# Fitting a minibinder to the THUMP domain of MJ1257

The surface this binder covers is an exposed edge strand, lined with leucine and isoleucine side chains and with arginines close by. It belongs to the THUMP domain of MJ1257, an uncharacterized protein from Methanocaldococcus jannaschii.

Target sequence: NIIKENKNNLKFSLRIIPLEIGCQTDINEIKKAISFLINKKKEKLKNKSFVVRCNRRGNHEFTSEELERIIGEYVLENFKDLNLRVNLKDWDFKINIEILQDESYISIFQ

Starting binder sequence: MTLKELLRKALEEALNNPDFDPSTKGAIQVLRNMPEDKFDRLVRRIAASPDGIVVRVRRGGITFFFFIEKVQ

Folding the sequences together gives this model.
């Protein structure tokens, strides 16, 4: 790799982020993907607090903050049986949404 | 350190991350252990990307996804 020779600082480092599920970038598809992950993990998520974080690259009809709010409300409304709550500062798990233009990837981190 | 060396370092750090479960680490091992020619192609894809790339790994009938992120 010609552009990276002899420098331990190539102006960046690399990080490996596991992503659990991918979908087309569309709010309804993201909701479906999140529901799938929450249902898969129900027993581990019961009675816990969460935050939604969105890292977005590209041009979209929503902001990251708007999507975070939409998804937070969706999760509270659709998983009432899990007794979840939102906590932006001291959360038990994070719903992480990585949006790369037309592709979205969702993970739940504890 | 070359980009190839950075990628190997990032993979080893991920394998030693206590927060990643064993199945995730198994998929990371697939990335680390790929044939050298495929690994070189992966490094070139990362180099060409502005922010990093998403890669897919199949292991044991499960598809894993990883964002290999360029972090400033």
């Amino acid at each position: 790799n010609i552009i990276k020779e002899n420098k331990n600082n190539l102006k960046f480092s690399l990080r490996i982020i596991p992503l659990e599920i991918g979908c087309q970038t569309d709010i309804n598809e993201i909701k479906k993907a999140i529901s799938f992950l929450i249902n898969k993990k129900k027993e581990k998520l019961k009675n816990k607090s969460f935050v939604v974080r969105c890292n977005r690259r590209g041009n979209h009809e929503f902001t990251s903050e708007e999507l975070e709010r939409i998804i937070g409300e969706y999760v509270l409304e659709n998983f009432k049986d899990l007794n979840l709550r939102v906590n932006l500062k001291d959360w038990d798990f994070k719903i992480n949404i990585e949006i790369l233009q037309d592709e979205s990837y969702i993970s739940i981190f504890q | 350190m070359t980009l190839k060396e950075l990628l190997r370092k990032a993979l080893e750090e991920a394998l030693n991350n206590p927060d990643f479960d064993p199945s995730t680490k198994g998929a990371i091992q697939v990335l680390r252990n790929m044939p050298e020619d495929k690994f070189d192609r992966l490094v070139r894809r990362i180099a060409a990307s502005p922010d990093g790339i998403v890669v897919r790994v199949r292991r044991g009938g499960i598809t894993f996804f990883f964002f290999i992120e360029k972090v400033q």

The 72-residue binder pairs its second strand with the backbone of target Ser13, Arg15, Ile17 and Leu19, while its first helix lies over target Leu14 and Ile16. Every structure and outcome here is computed rather than measured. All mutations are in the binder, and each variant is built on the running best and compared with it.

## 1. What does Thr2Gln do near the start of the chain?

Binder Thr2, in the opening loop, only grazes target Glu5 and Leu10.

Result: Predicted binding is essentially unchanged, and the starting design stays. The glutamine brushes target Asn8 and Leu10, probably too lightly to matter.

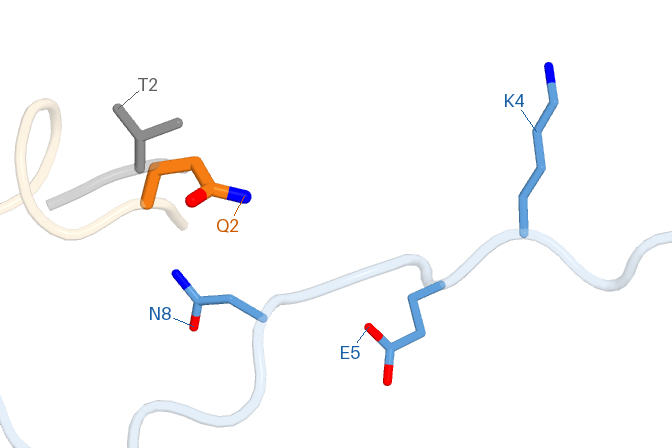
Thr2Gln near target Lys4, Glu5 and Asn8, with the old side chain gray, the new one orange and target residues blue. Only one of the repeated predictions is pictured each time, with dashes for its possible hydrogen bonds; the text follows the consensus of the predictions, so the two can differ.

## 2. How does Leu6Phe sit in the first helix?

Binder Leu6 rests against target Leu10 and Leu14.

Result: Predicted affinity holds about level, so leucine stays. The ring lies on target Phe12, Ser13 and Leu14, while binder Val71 loses its packing on target Arg15. The extra bulk seems merely to trade contacts.

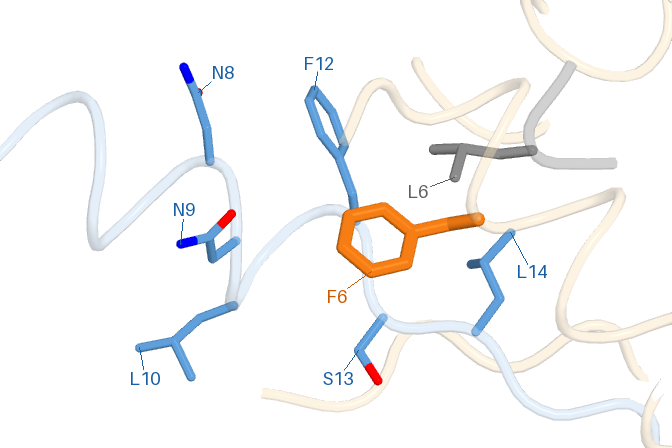
Leu6Phe beside target Leu10, Phe12, Ser13 and Leu14.

## 3. What happens when Asp51Asn removes a charge?

Binder Asp51, in a loop, lies against target Arg57 and forms a salt bridge with it.

Result: The variant is about as likely to bind, by the model, and is set aside. Asparagine keeps the packing and hydrogen-bonds to the arginine, suggesting that a neutral polar partner suffices.

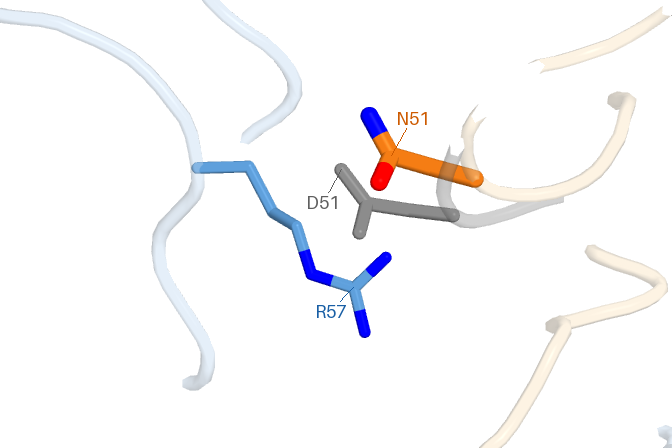
Asp51Asn beside target Arg57.

## 4. What does an acid do in Thr2Glu?

This mutation adds negative charge where binder Thr2 skims target Glu5 and Leu10.

Result: Predicted affinity hardly moves, and the starting design remains the running best. The glutamate finds no lasting partner. Despite a few shifted contacts elsewhere, position 2 appears peripheral.

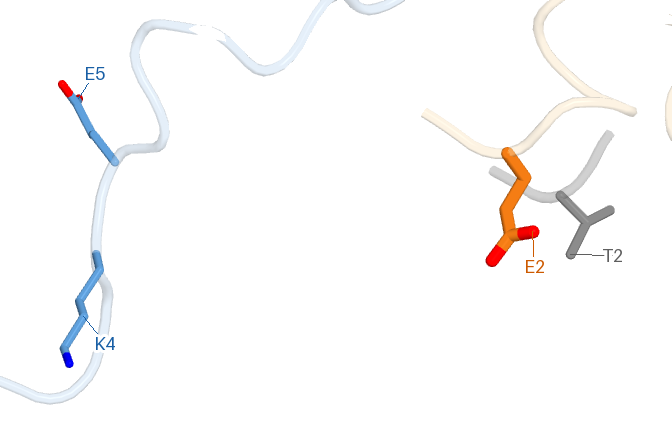
Thr2Glu near target Lys4 and Glu5.

## 5. How does Met1Gln + Ala10Gly + Asp51Glu + Val71Arg fare?

Binder Met1 grazes target Asn8 and Leu10, Ala10 sits on target Leu14 and Ile16, and Asp51 pairs with target Arg57. Binder Val71 bonds to the backbone of target Ser13 and leans on target Arg15.

Result: Predicted binding is much the same, and nothing is kept. Binder Gln1 loses contact, Gly10 barely reaches the target, and Glu51 packs without a salt bridge. Binder Arg71 keeps its contacts but brings like charge near target Arg15. New packing of binder Lys70 on target Leu14 may offset these apparent costs.

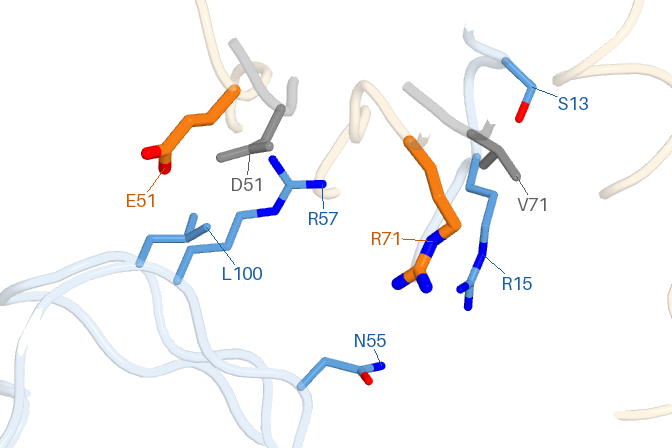
Val71Arg and Asp51Glu with target Ser13, Arg15 and Arg57.

## 6. What does Leu6Lys do among hydrophobic neighbors?

A long, charged side chain replaces binder Leu6, which touches target Leu10 and Leu14.

Result: Predicted affinity rises, making this the running best. Lysine still packs on target Leu14 and adds a hydrogen bond to the backbone of target Phe12. It likely does two jobs: its carbon stem covers a greasy surface, and its tip makes a bond that neither leucine nor phenylalanine can offer.

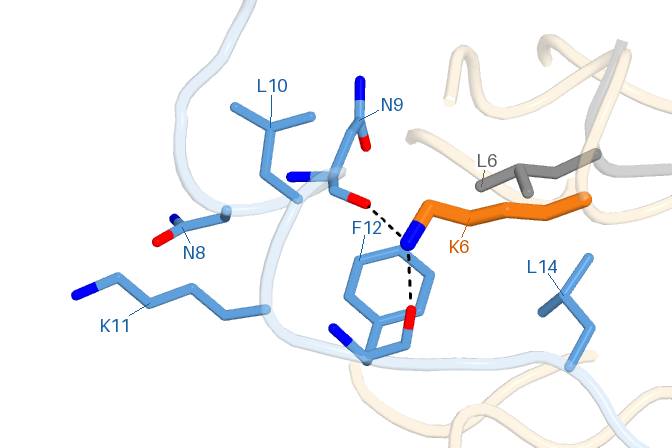
Leu6Lys beside target Leu10, Phe12 and Leu14.

## 7. What comes of Leu3Ala + Phe20Lys + Phe65Glu + Phe67Leu?

Binder Leu3 covers target Phe12 and Leu14, and binder Phe20 meets target Pro18. On the pairing strand, Phe65 lies on target Leu19, and Phe67 on target Ile17, Leu19, Glu98 and Leu100.

Result: Predicted affinity falls sharply, and the variant is dropped. Binder Ala3 makes only glancing contact, while the other replacements keep their partners and the backbone bonds survive. Losing so much hydrophobic surface could be responsible, but this variant cannot single out a mutation.

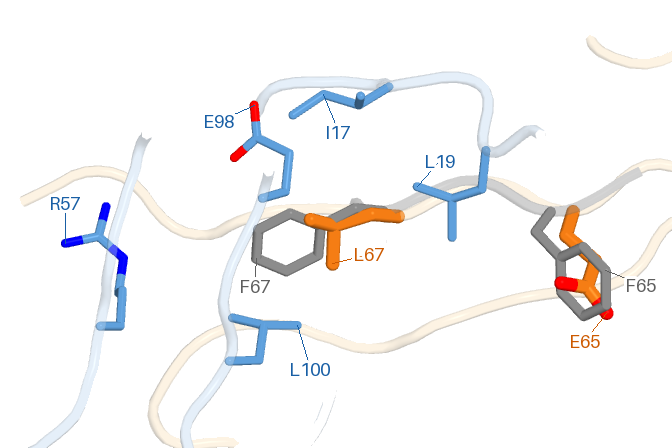
Phe67Leu and Phe65Glu with target Ile17, Leu19, Glu98 and Leu100.

## 8. What does Phe65Glu do alone?

Binder Phe65 packs against target Leu19, and their backbones are hydrogen-bonded.

Result: The mutation is expected to reduce affinity, so phenylalanine stays. Glutamate keeps both interactions and touches target Tyr105, but binder Val54 loses that tyrosine, Phe67 loses target Leu100, and Glu69 loses its salt bridge to target Arg57. A carboxylate probably suits this hydrophobic patch poorly and unsettles its neighbors.

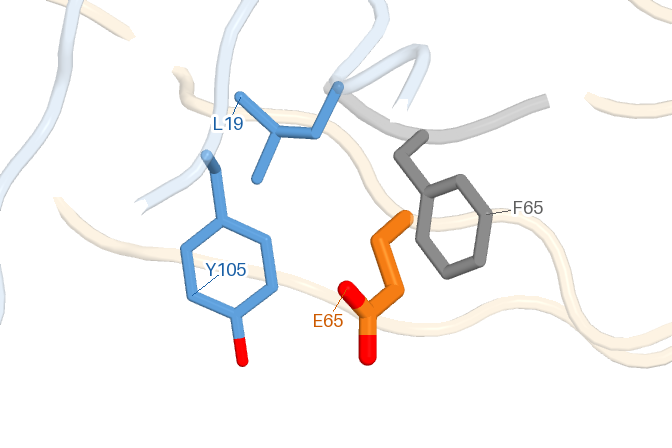
Phe65Glu beside target Leu19 and Tyr105.

## 9. Where does Leu7Ile + Ala10Leu + Ile46Thr + Lys70Asn lead?

Binder Leu7, Ala10 and Ile46 converge on target Leu14, with Ala10 also touching target Ile16. Binder Lys70 rests on target Phe12.

Result: This is a far poorer predicted binder and is discarded. The model cannot place it confidently, so there are no new contacts to read. Crowding at position 10 or added polarity at 46 might disrupt the cluster, but both are guesses.

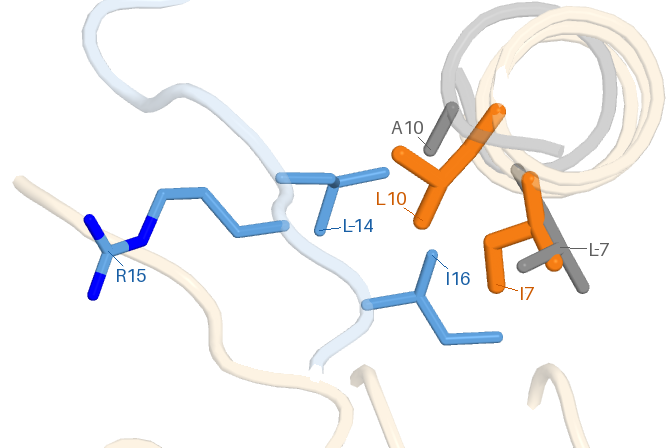
Ala10Leu and Leu7Ile near target Leu14, Arg15 and Ile16.

## 10. What is the effect of Ala14Ser + Asp51Glu + Ile68Phe + Lys70Leu?

Binder Ala14 touches target Ile16, and Asp51 pairs with target Arg57. Binder Ile68 covers target Leu14 and Ile16, while Lys70 meets target Phe12.

Result: Predicted binding is reduced, and the running best stands. Binder Ser14 and Glu51 now only graze their partners. Binder Phe68 keeps its contacts and Leu70 adds target Leu14, which binder Leu3 and Lys6 both lose. Bulkier strand residues may be displacing the helix, though no mutation is isolated.

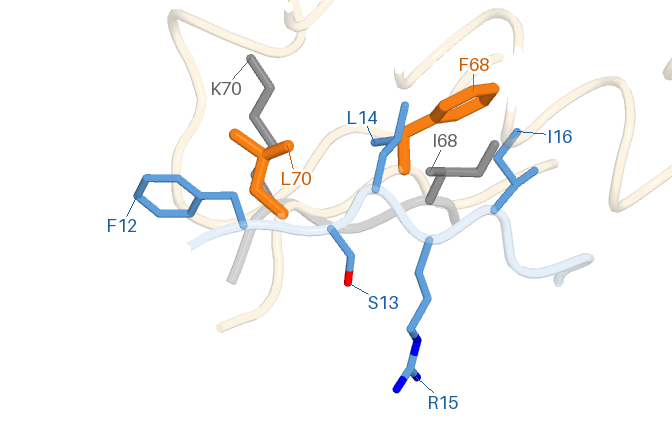
Lys70Leu and Ile68Phe along target Phe12, Leu14 and Ile16.

## 11. How does Leu3Ile + Ala10Gly + Phe20Ala + Phe65His turn out?

Binder Leu3 sits on target Phe12 and Leu14, and Ala10 on target Leu14 and Ile16. Binder Phe20 and Phe65 touch target Pro18 and Leu19, respectively.

Result: The variant is less likely to bind, by the model, and is not kept. Binder Ile3 retains only target Phe12, Gly10 scarcely touches, and Ala20 loses contact. Binder His65 holds target Leu19 and adds Tyr105. Thinner hydrophobic coverage overall is a plausible cause.

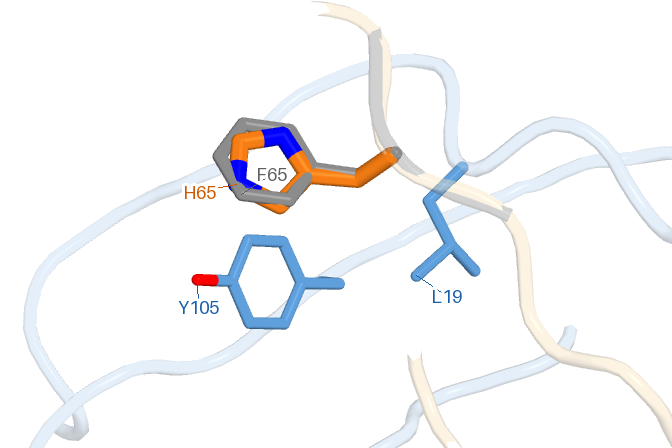
Phe65His beside target Leu19 and Tyr105, with the old binder laid onto the new pose.

## 12. What does Phe67Leu do alone?

Binder Phe67 bonds to the backbone of target Ile17 and packs among target Ile17, Leu19, Glu98 and Leu100.

Result: Predicted binding is improved, and this becomes the running best. Leucine keeps all those contacts except target Leu100. Binder Phe65 gains target Tyr105, and Asp51 swaps its salt bridge for a backbone hydrogen bond with target Arg57, while some packing on target Leu14 and Ile16 fades. The smaller side chain may let the strand settle more comfortably. Variant 7 therefore probably suffered from its other mutations.

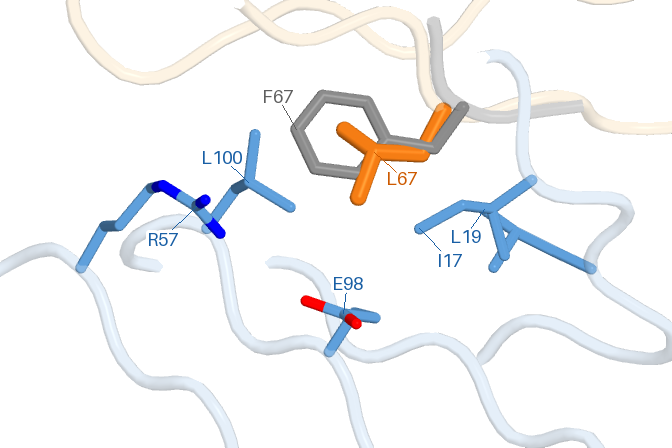
Phe67Leu among target Ile17, Leu19, Glu98 and Leu100.

## 13. What does a positive charge do in Phe65Arg?

Binder Phe65 now lies on target Leu19 and Tyr105.

Result: Predicted affinity stays about the same, and phenylalanine is retained. Arginine keeps the packing and backbone bond with target Leu19 but loses Tyr105. A ring seems unnecessary here: arginine's long stem may cover the leucine while holding its charge clear, which the shorter glutamate does less readily.

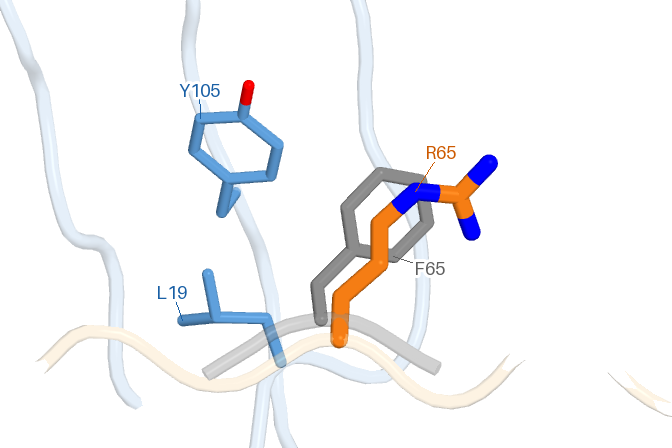
Phe65Arg beside target Leu19 and Tyr105.

## 14. What follows from trimming a carbon with Ile53Val?

Binder Ile53, in the first strand, has no persistent contact with the target.

Result: The mutation is expected to enhance affinity and joins the running best. Valine makes no steady contact either, so the interface does not explain the gain. An effect on the binder's own packing is possible.

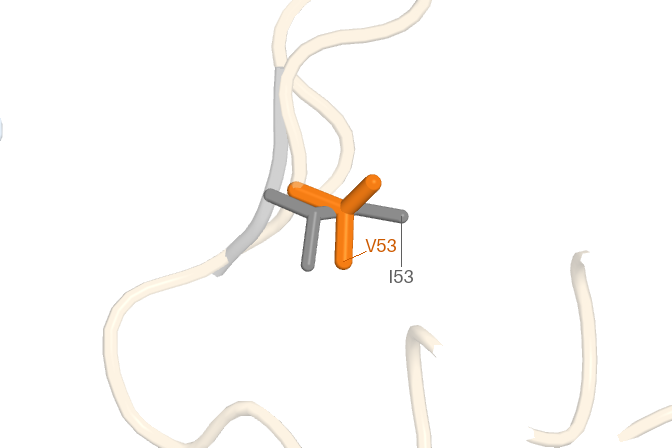
Ile53Val, with no target residue close enough to be drawn.

## 15. How does Glu69Tyr fit beside the arginines?

Binder Glu69 packs on target Arg15, bonds to its backbone, and forms salt bridges with target Arg15 and Arg57.

Result: Predicted affinity falls steeply, so glutamate stays. Tyrosine keeps the backbone bond and lies on target Arg15 and Ile17, but the salt bridges disappear. Binder Val54 also loses target Leu100, and Phe65 loses target Tyr105. Lost charge pairing need not be the cause, since a bulky ring may simply fit badly here.

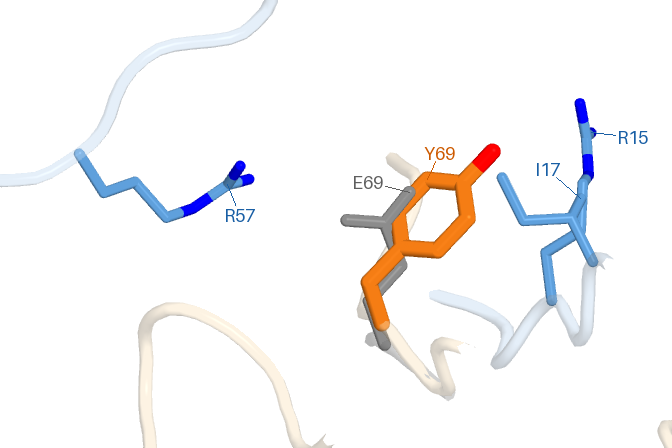
Glu69Tyr among target Arg15, Ile17 and Arg57.

## 16. What does Asp19Leu + Ile46Val + Ile62Lys + Glu69Ala bring?

Binder Asp19, in a loop, and Ile62, in the second strand, make no steady target contact. Binder Ile46 brushes target Leu14, and Glu69 pairs with target Arg15 and Arg57.

Result: This is a better predicted binder, and all four mutations are carried forward. Binder Leu19 reaches target Trp91 and Phe109, with binder Phe20 joining it on Phe109. Binder Val46 packs on target Leu14, Lys62 stays clear, and Ala69 keeps only its backbone bond.

The new hydrophobic contacts are an appealing explanation, although credit cannot be divided. The salt bridges at 69 appear dispensable in this combination, which points toward bulk as tyrosine's problem.

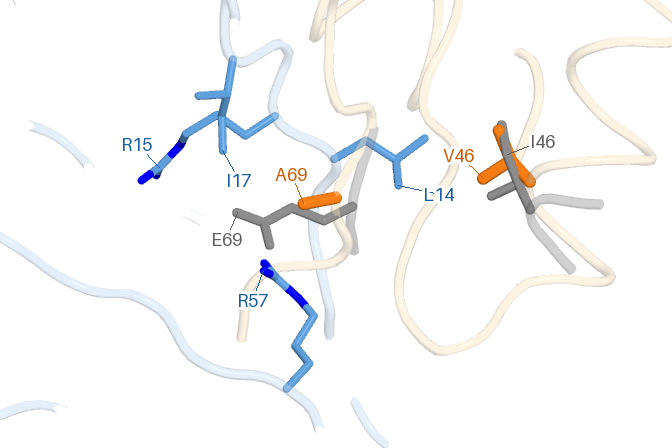
Glu69Ala and Ile46Val with target Leu14, Arg15, Ile17 and Arg57.

## 17. What does Leu11Val do to the helix face?

Binder Leu11 rests on target Ile16.

Result: Predicted binding is about unchanged, so leucine remains. Valine still reaches target Ile16, although binder Ala14 and Ile68 lose it. This cluster seems to tolerate some loosening.

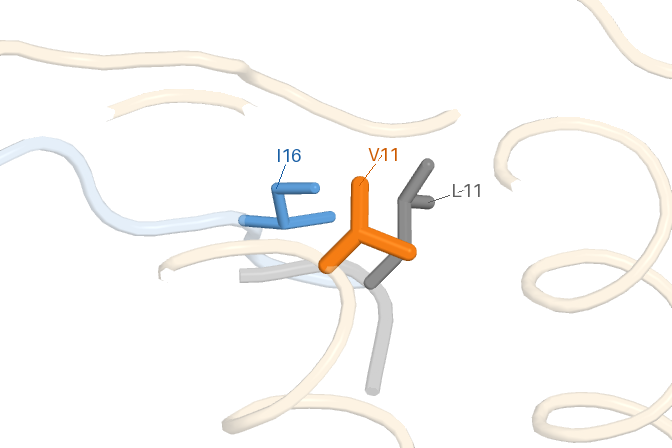
Leu11Val beside target Ile16.

## 18. What does Val54Pro do in the first strand?

Binder Val54 packs against target Leu19 and Tyr105.

Result: Predicted affinity falls, and valine stays. Proline has no steady target contact, and binder Leu67 loses its packing on target Ile17, Leu19 and Leu100. New contacts from binder Asn17 and Pro18 to target Gln110 and Lys44 do not make up for it. Proline lacks a backbone NH and restricts the chain, so it probably distorts the sheet.

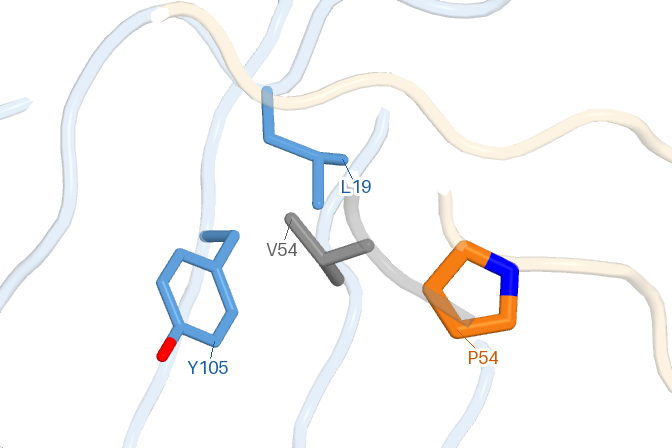
Val54Pro near target Leu19 and Tyr105.

## What this target wants from a binder

The overall best is variant 16, carrying Leu6Lys + Asp19Leu + Ile46Val + Ile53Val + Ile62Lys + Phe67Leu + Glu69Ala. It is a far better predicted binder than the start, with a confidently modelled interface.

Final binder sequence: MTLKEKLRKALEEALNNPLFDPSTKGAIQVLRNMPEDKFDRLVRRVAASPDGVVVRVRRGGKTFFFLIAKVQ

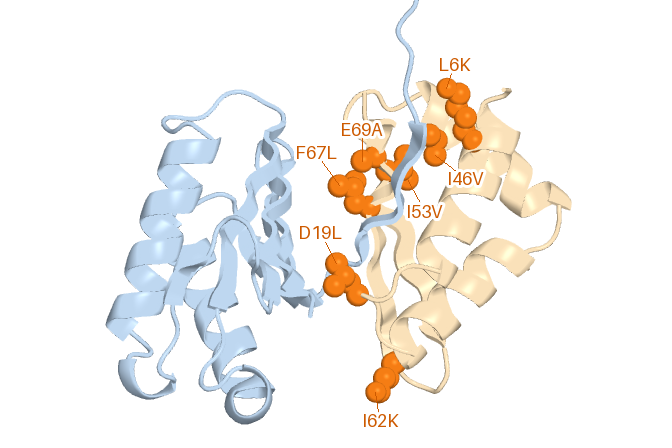
The final complex, with the target pale blue, the binder pale orange and side chains that differ from the start as orange spheres.

The predictions favor an intact pairing strand, with binder positions 65, 67, 69 and 71 bonded to the backbone of target Leu19, Ile17, Arg15 and Ser13. Leucine is preferred over phenylalanine at 67, phenylalanine or arginine serves at 65, and glutamate or alanine is accommodated at 69. Binder Val54 supports this face, and valine is favored at 53 for unclear reasons.

They also favor hydrophobic cover over target Phe12, Leu14 and Ile16, supplied by binder Leu3, Leu7, Ala10, Leu11, Ala14, Val46 and Ile68, with Lys6 adding a hydrogen bond to the target backbone. Binder Phe20 covers target Pro18, and a leucine at binder position 19 extends the interface to target Trp91 and Phe109, though it is never tested alone. Salt bridges to the target's arginines appear optional.

The predictions argue against glutamate at 65, tyrosine at 69, proline at 54, and stripping several hydrophobic contacts at once.